An aspartate on a helix of the target, a cation-binding protein from Clostridiaceae, met three side chains of the starting nanobody at once, all from CDR2. The helical surface around it mixed charged residues with a hydrophobic patch, and CDR1 and CDR3 covered much of the rest of the site.

Target sequence: MSNIDNLVRQHVEIKNNINTLKNIISNKNLEDNSFEIAKLINTLAGKLKVHLSSEDKHLYPRLLQDDNDKIRKTAEVYNDEMKDVYSTFTDFKMKYNTKNKINDNIISFREDTRKILNILENRIKKEDLNLFPLLK

Starting nanobody: QVQLVESGGGLVQAGGSLRLSCAASGSISDIVRMGWYRQAPGKQRELVAAISFGGTLRYADSVKGRFTLSRDNAKNTVYLQMNSLKPEDTAVYYCNVIADDVYWGQGTQVTVSS

All structures and outcomes here were computed, and none was confirmed by experiment. Residues are numbered sequentially along each chain, without an antibody numbering scheme, and every edit was made in the binder, on the best design so far (the incumbent).

## Candidate 1: R58H

Owing to R58H in CDR2, the predicted complex strengthened, and this candidate became the incumbent. Arginine had formed a salt bridge with that aspartate, target D91, and histidine made a hydrogen bond to it instead. The more compact side chain may have fitted the spacing better.

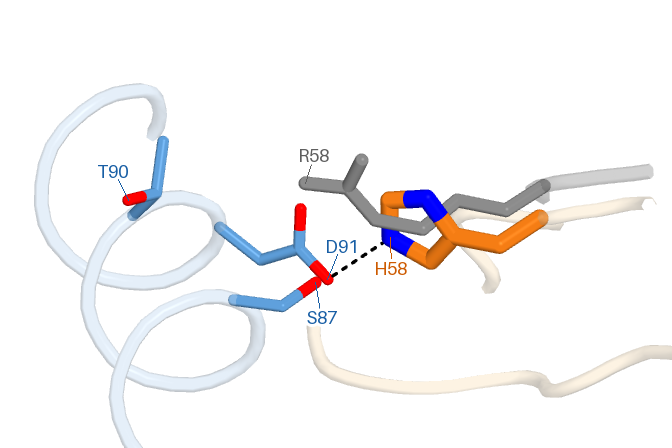
R58H beside target S87, T90 and D91, with the old side chain in gray, the new one in orange and target residues in blue. In every panel, a dashed line is a polar contact in that particular model; the text follows the consensus of the predictions, so the two can differ.

## Candidate 2: T56N

In the T56N variant, modelled binding was about as strong as in the incumbent, so the edit was not kept. Both side chains rested against target D91 from CDR2. Asparagine added a hydrogen bond to it, with no evident benefit.

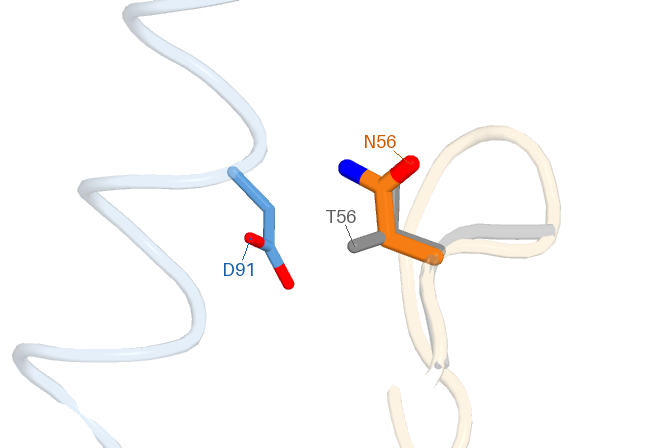
T56N beside target D91.

## Candidate 3: R33Y

With R33Y in CDR1, predicted binding deteriorated sharply. Arginine had made a salt bridge with target D84 and hydrogen bonds to its backbone and to S87 and T88. Tyrosine merely leaned on D84. Losing this polar network probably outweighed a new contact between binder I98 and target V85.

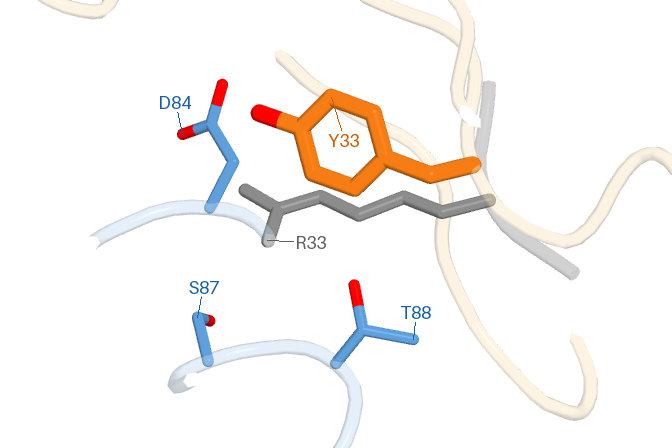
R33Y with target D84, S87 and T88.

## Candidate 4: H58T

H58T greatly weakened the modelled complex. Histidine's hydrogen bond to target D91 disappeared, and threonine, probably too short to reach, found no stable partner. Binder T56 also lost touch with target D91, as did binder R33 with target T88.

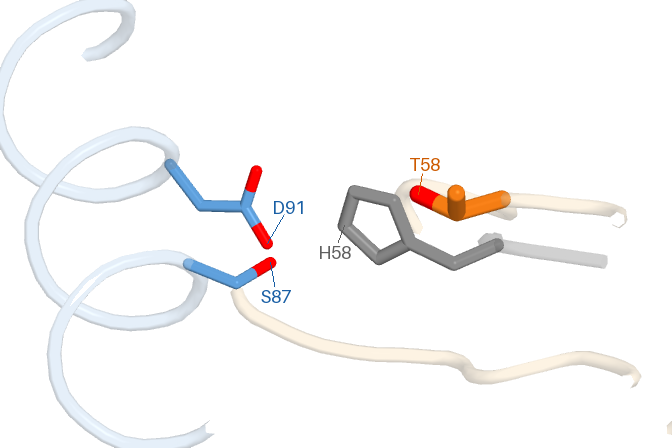
H58T with target S87 and D91.

## Candidate 5: S52R

In the S52R variant, predicted binding was far weaker than in the incumbent. This CDR2 serine had hydrogen-bonded to target D91. The variant could not be placed reliably, so its contacts are unknown. Arginine may have been too bulky here, despite a charge that complements aspartate.

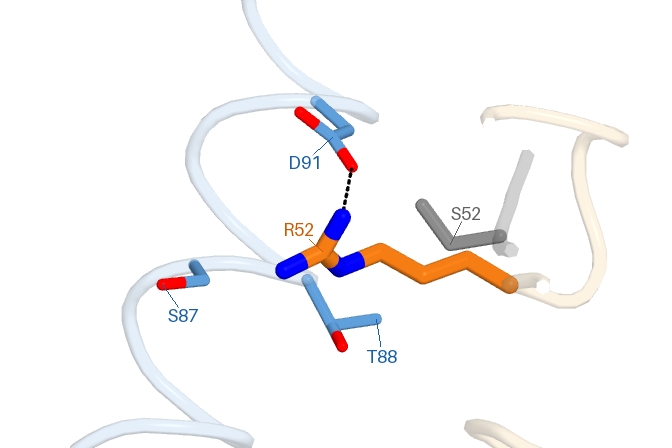
S52R near target S87, T88 and D91.

## Candidate 6: G54V

The takeaway for G54V was that predicted binding improved, and the edit was carried forward. Glycine had only grazed target K95, whereas valine nestled against D91, F92 and K95. Filling this space beside CDR2 apparently more than offset binder R33 losing its contacts with target T88 and its hydrogen bond to the D84 backbone.

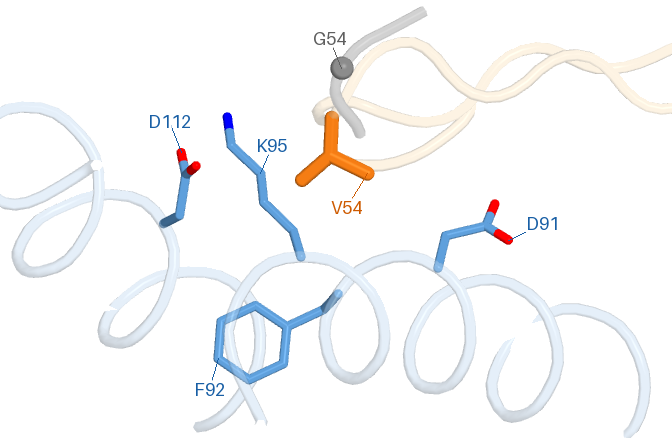
G54V with target D91, F92, K95 and D112.

## Candidate 7: V32N

Owing to V32N in CDR1, the computed complex became much weaker. Valine had sat against target T88, K115 and I119, while asparagine reached only T88, adding a hydrogen bond there. Binder Y37 also lost its hydrogen bond to target D84. A polar amide probably suited this largely nonpolar spot poorly.

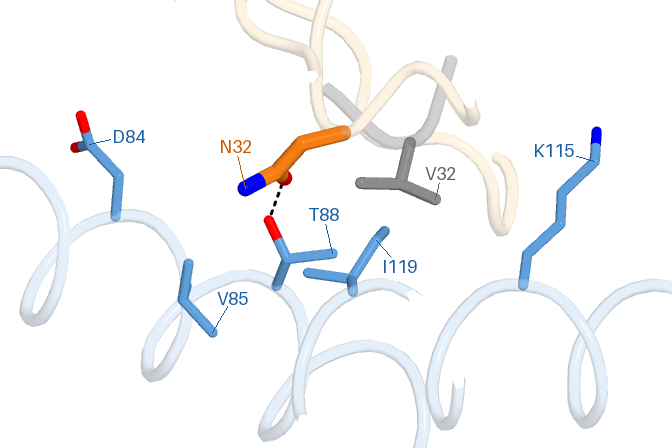
V32N with target D84, V85, T88, K115 and I119.

## Candidate 8: D30W

The D30W variant was predicted to bind more weakly than the incumbent. The CDR1 aspartate had lain near the like charge of target E111, and tryptophan instead lay against target K115, N118 and I119. That exchange looked favorable, so the contacts did not explain the decline.

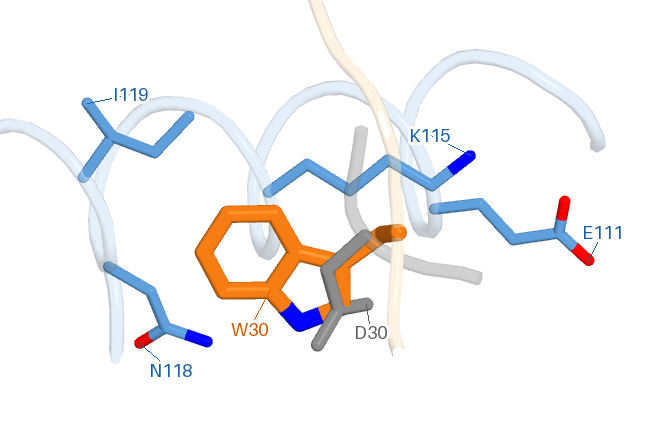
D30W with target E111, K115, N118 and I119.

## Candidate 9: F53G

For F53G in CDR2, expected binding fell steeply. The ring had touched target T88, F92, D112, K115 and I116, while glycine offered just a backbone hydrogen bond to K115. Binder R33 and Y37 each lost a hydrogen bond too, suggesting that the ring had helped seat the wider interface.

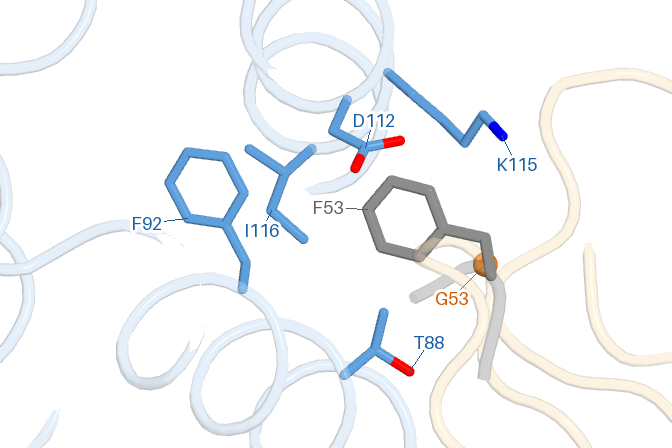
F53G with target T88, F92, D112, K115 and I116.

## Candidate 10: F53W

After F53W, the modelled complex stayed about as strong as before, and the incumbent stood. Tryptophan kept phenylalanine's partners and added a hydrogen bond to target D112. The patch seemed to have room for a larger ring without rewarding it.

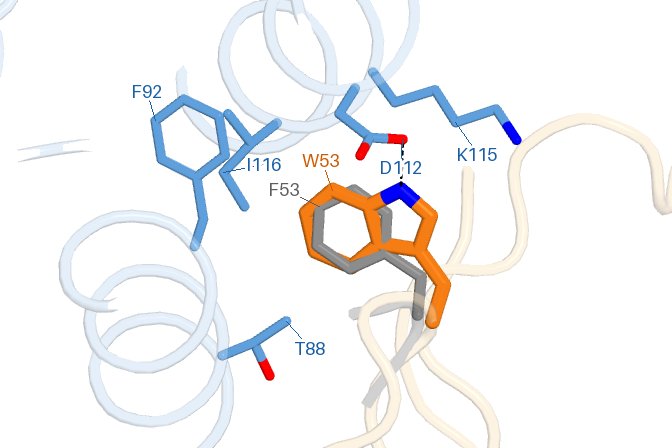
F53W among target T88, F92, D112, K115 and I116.

## Candidate 11: A99M

In the A99M variant, computed binding roughly matched the incumbent's, and alanine stayed. Either residue at this CDR3 position only skimmed target I119. New contacts from binder H58 to target D91 and from binder I98 to target I119 brought no clear gain.

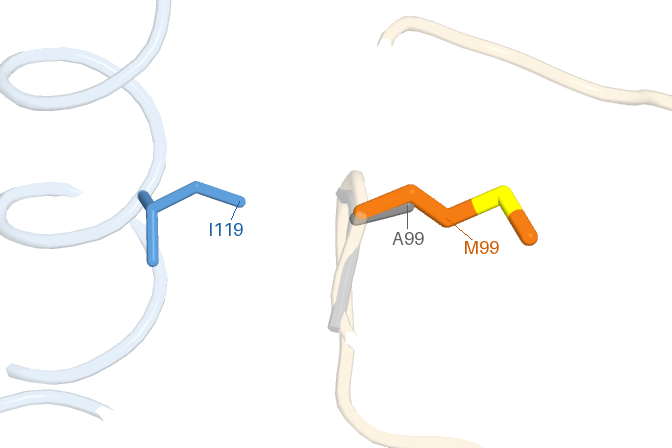
A99M near target I119.

## Candidate 12: S52T

The takeaway for S52T was that predicted binding held steady, and the edit was set aside. Threonine preserved serine's hydrogen bond and packing with target D91 and also touched T88. A small side chain with a hydroxyl appeared to be enough here.

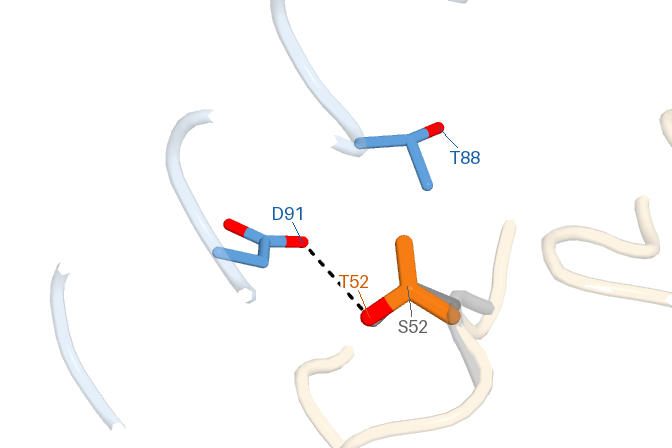
S52T with target T88 and D91.

## Candidate 13: F53R

Owing to F53R, the predicted complex weakened severely. Arginine formed a salt bridge with target D112, but it sat near the like charge of K115 and gave up the ring's contacts with T88, F92 and I116. The ion pair was probably a poor substitute for nonpolar bulk.

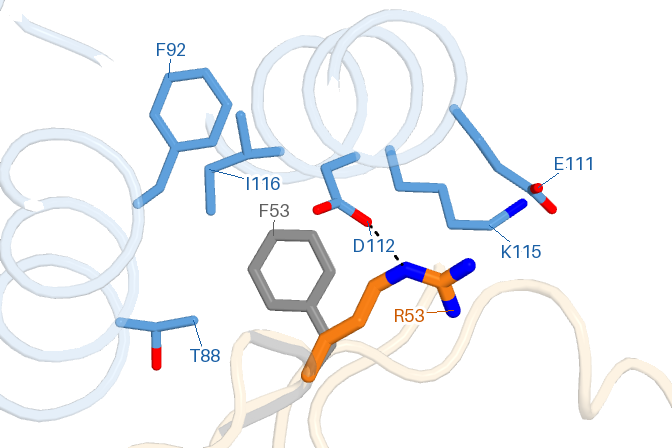
F53R with target T88, F92, E111, D112, K115 and I116.

## Candidate 14: N96D

The N96D variant was expected to bind about as well as the incumbent and was not adopted. The CDR3 asparagine had hardly reached target D84. Aspartate put a like charge near that residue, perhaps too loosely engaged to matter.

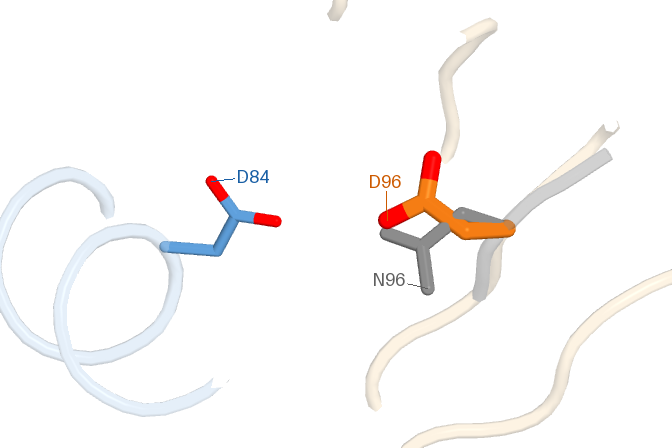
N96D near target D84.

## Candidate 15: H58T

When H58T was tried again, now with V54 in the binder, predicted binding deteriorated. Threonine again had no lasting contact to replace the hydrogen bond to target D91, and binder R33 lost its hydrogen bond to target S87. Reach seemed to matter in both backgrounds.

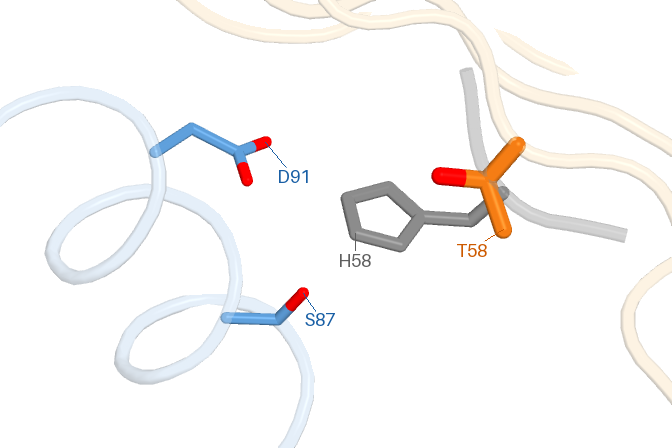
H58T beside target S87 and D91.

## Candidate 16: F53L

F53L strengthened the modelled complex, and this candidate became the incumbent. Of phenylalanine's partners, leucine kept only target D112, so its own contacts did not explain the gain. Elsewhere, binder R33, H58 and I98 gained packing against target T88, D91 and I119, respectively. A smaller but still hydrophobic side chain may have let the other residues settle closer.

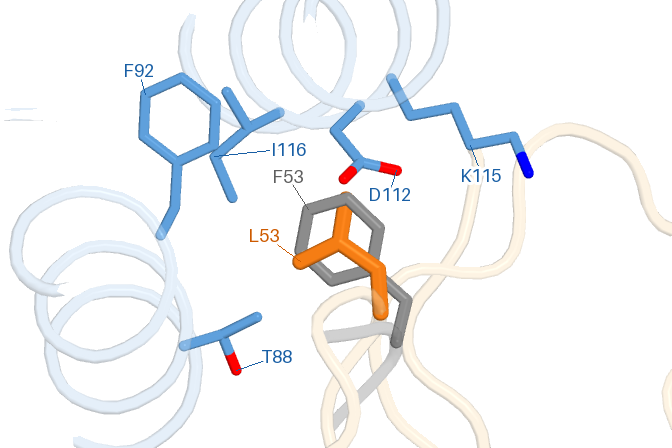
F53L with target T88, F92, D112, K115 and I116.

## Candidate 17: V102I

In the V102I variant, predicted binding was on a par with the incumbent's, and valine was retained. Both CDR3 side chains lay against target E81, and the extra carbon found no new partner.

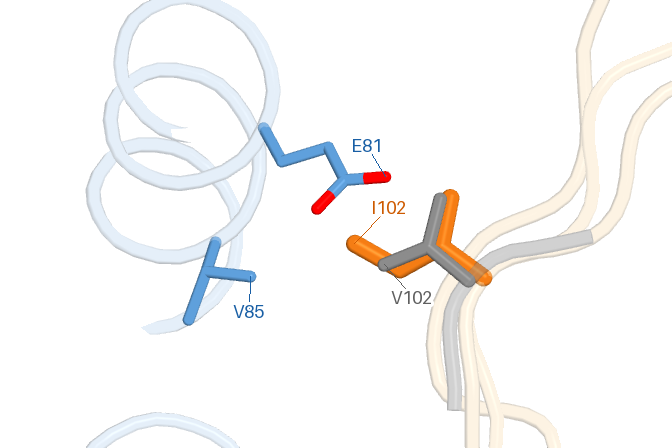
V102I with target E81 and V85.

## Candidate 18: S52T

With S52T repeated, now next to binder L53, computed binding held about level, leaving the incumbent unchanged. Threonine again kept serine's hold on target D91 and added contact with T88. Binder R33 traded packing for a hydrogen bond at target T88, and binder H58 lost its packing against target D91.

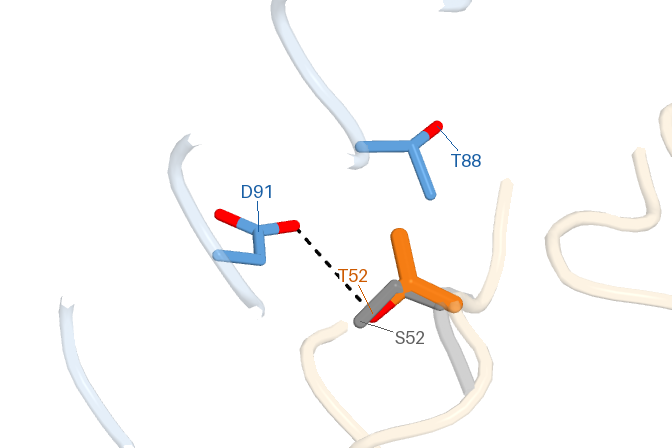
S52T beside target T88 and D91.

## The final design and what the target favored

The best design was candidate 16, which carried R58H, G54V and F53L, all in CDR2. It was predicted to bind far better than the starting nanobody, and its interface was modelled with confidence.

Final nanobody: QVQLVESGGGLVQAGGSLRLSCAASGSISDIVRMGWYRQAPGKQRELVAAISLVGTLHYADSVKGRFTLSRDNAKNTVYLQMNSLKPEDTAVYYCNVIADDVYWGQGTQVTVSS

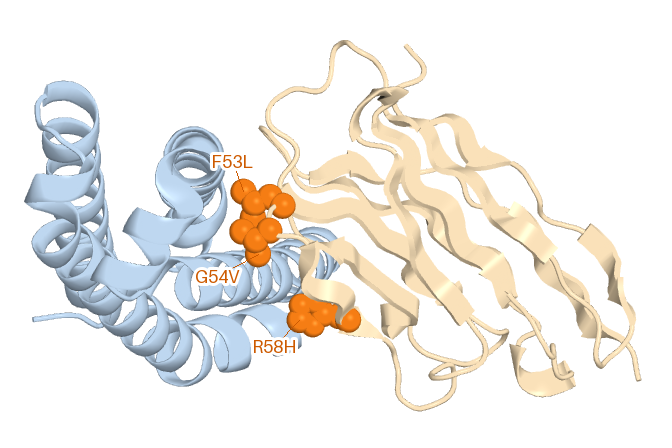
The whole final complex, with the target in pale blue, the binder in pale orange and the side chains changed by F53L, G54V and R58H as orange spheres.

The predictions favored a binder that surrounded target D91 with compact hydrogen-bonding side chains: serine or threonine at 52, threonine or asparagine at 56, and histidine at 58. Beside these they favored nonpolar residues, with valine at 54 against target F92 and K95, and valine at 32 against target T88, K115, I116 and I119. At binder position 53, leucine did best and both aromatic rings were tolerated.

Arginine was preferred to tyrosine at binder position 33, where it held target D84 together with the framework's Y37. Aspartate was preferred to tryptophan at 30, and it paired with target R114 in the final model. CDR3 completed the interface through I98 packing, a backbone hydrogen bond from D100 to target N122 and a salt bridge from D101 to target K126, though none of those three was varied.

The changes to avoid, by these predictions, were arginine at binder positions 52 or 53, glycine at 53, a polar amide at 32, a short threonine at 58 and the bulky rings tried at 30 and 33. An added hydrogen bond or salt bridge was not enough in itself to improve predicted binding.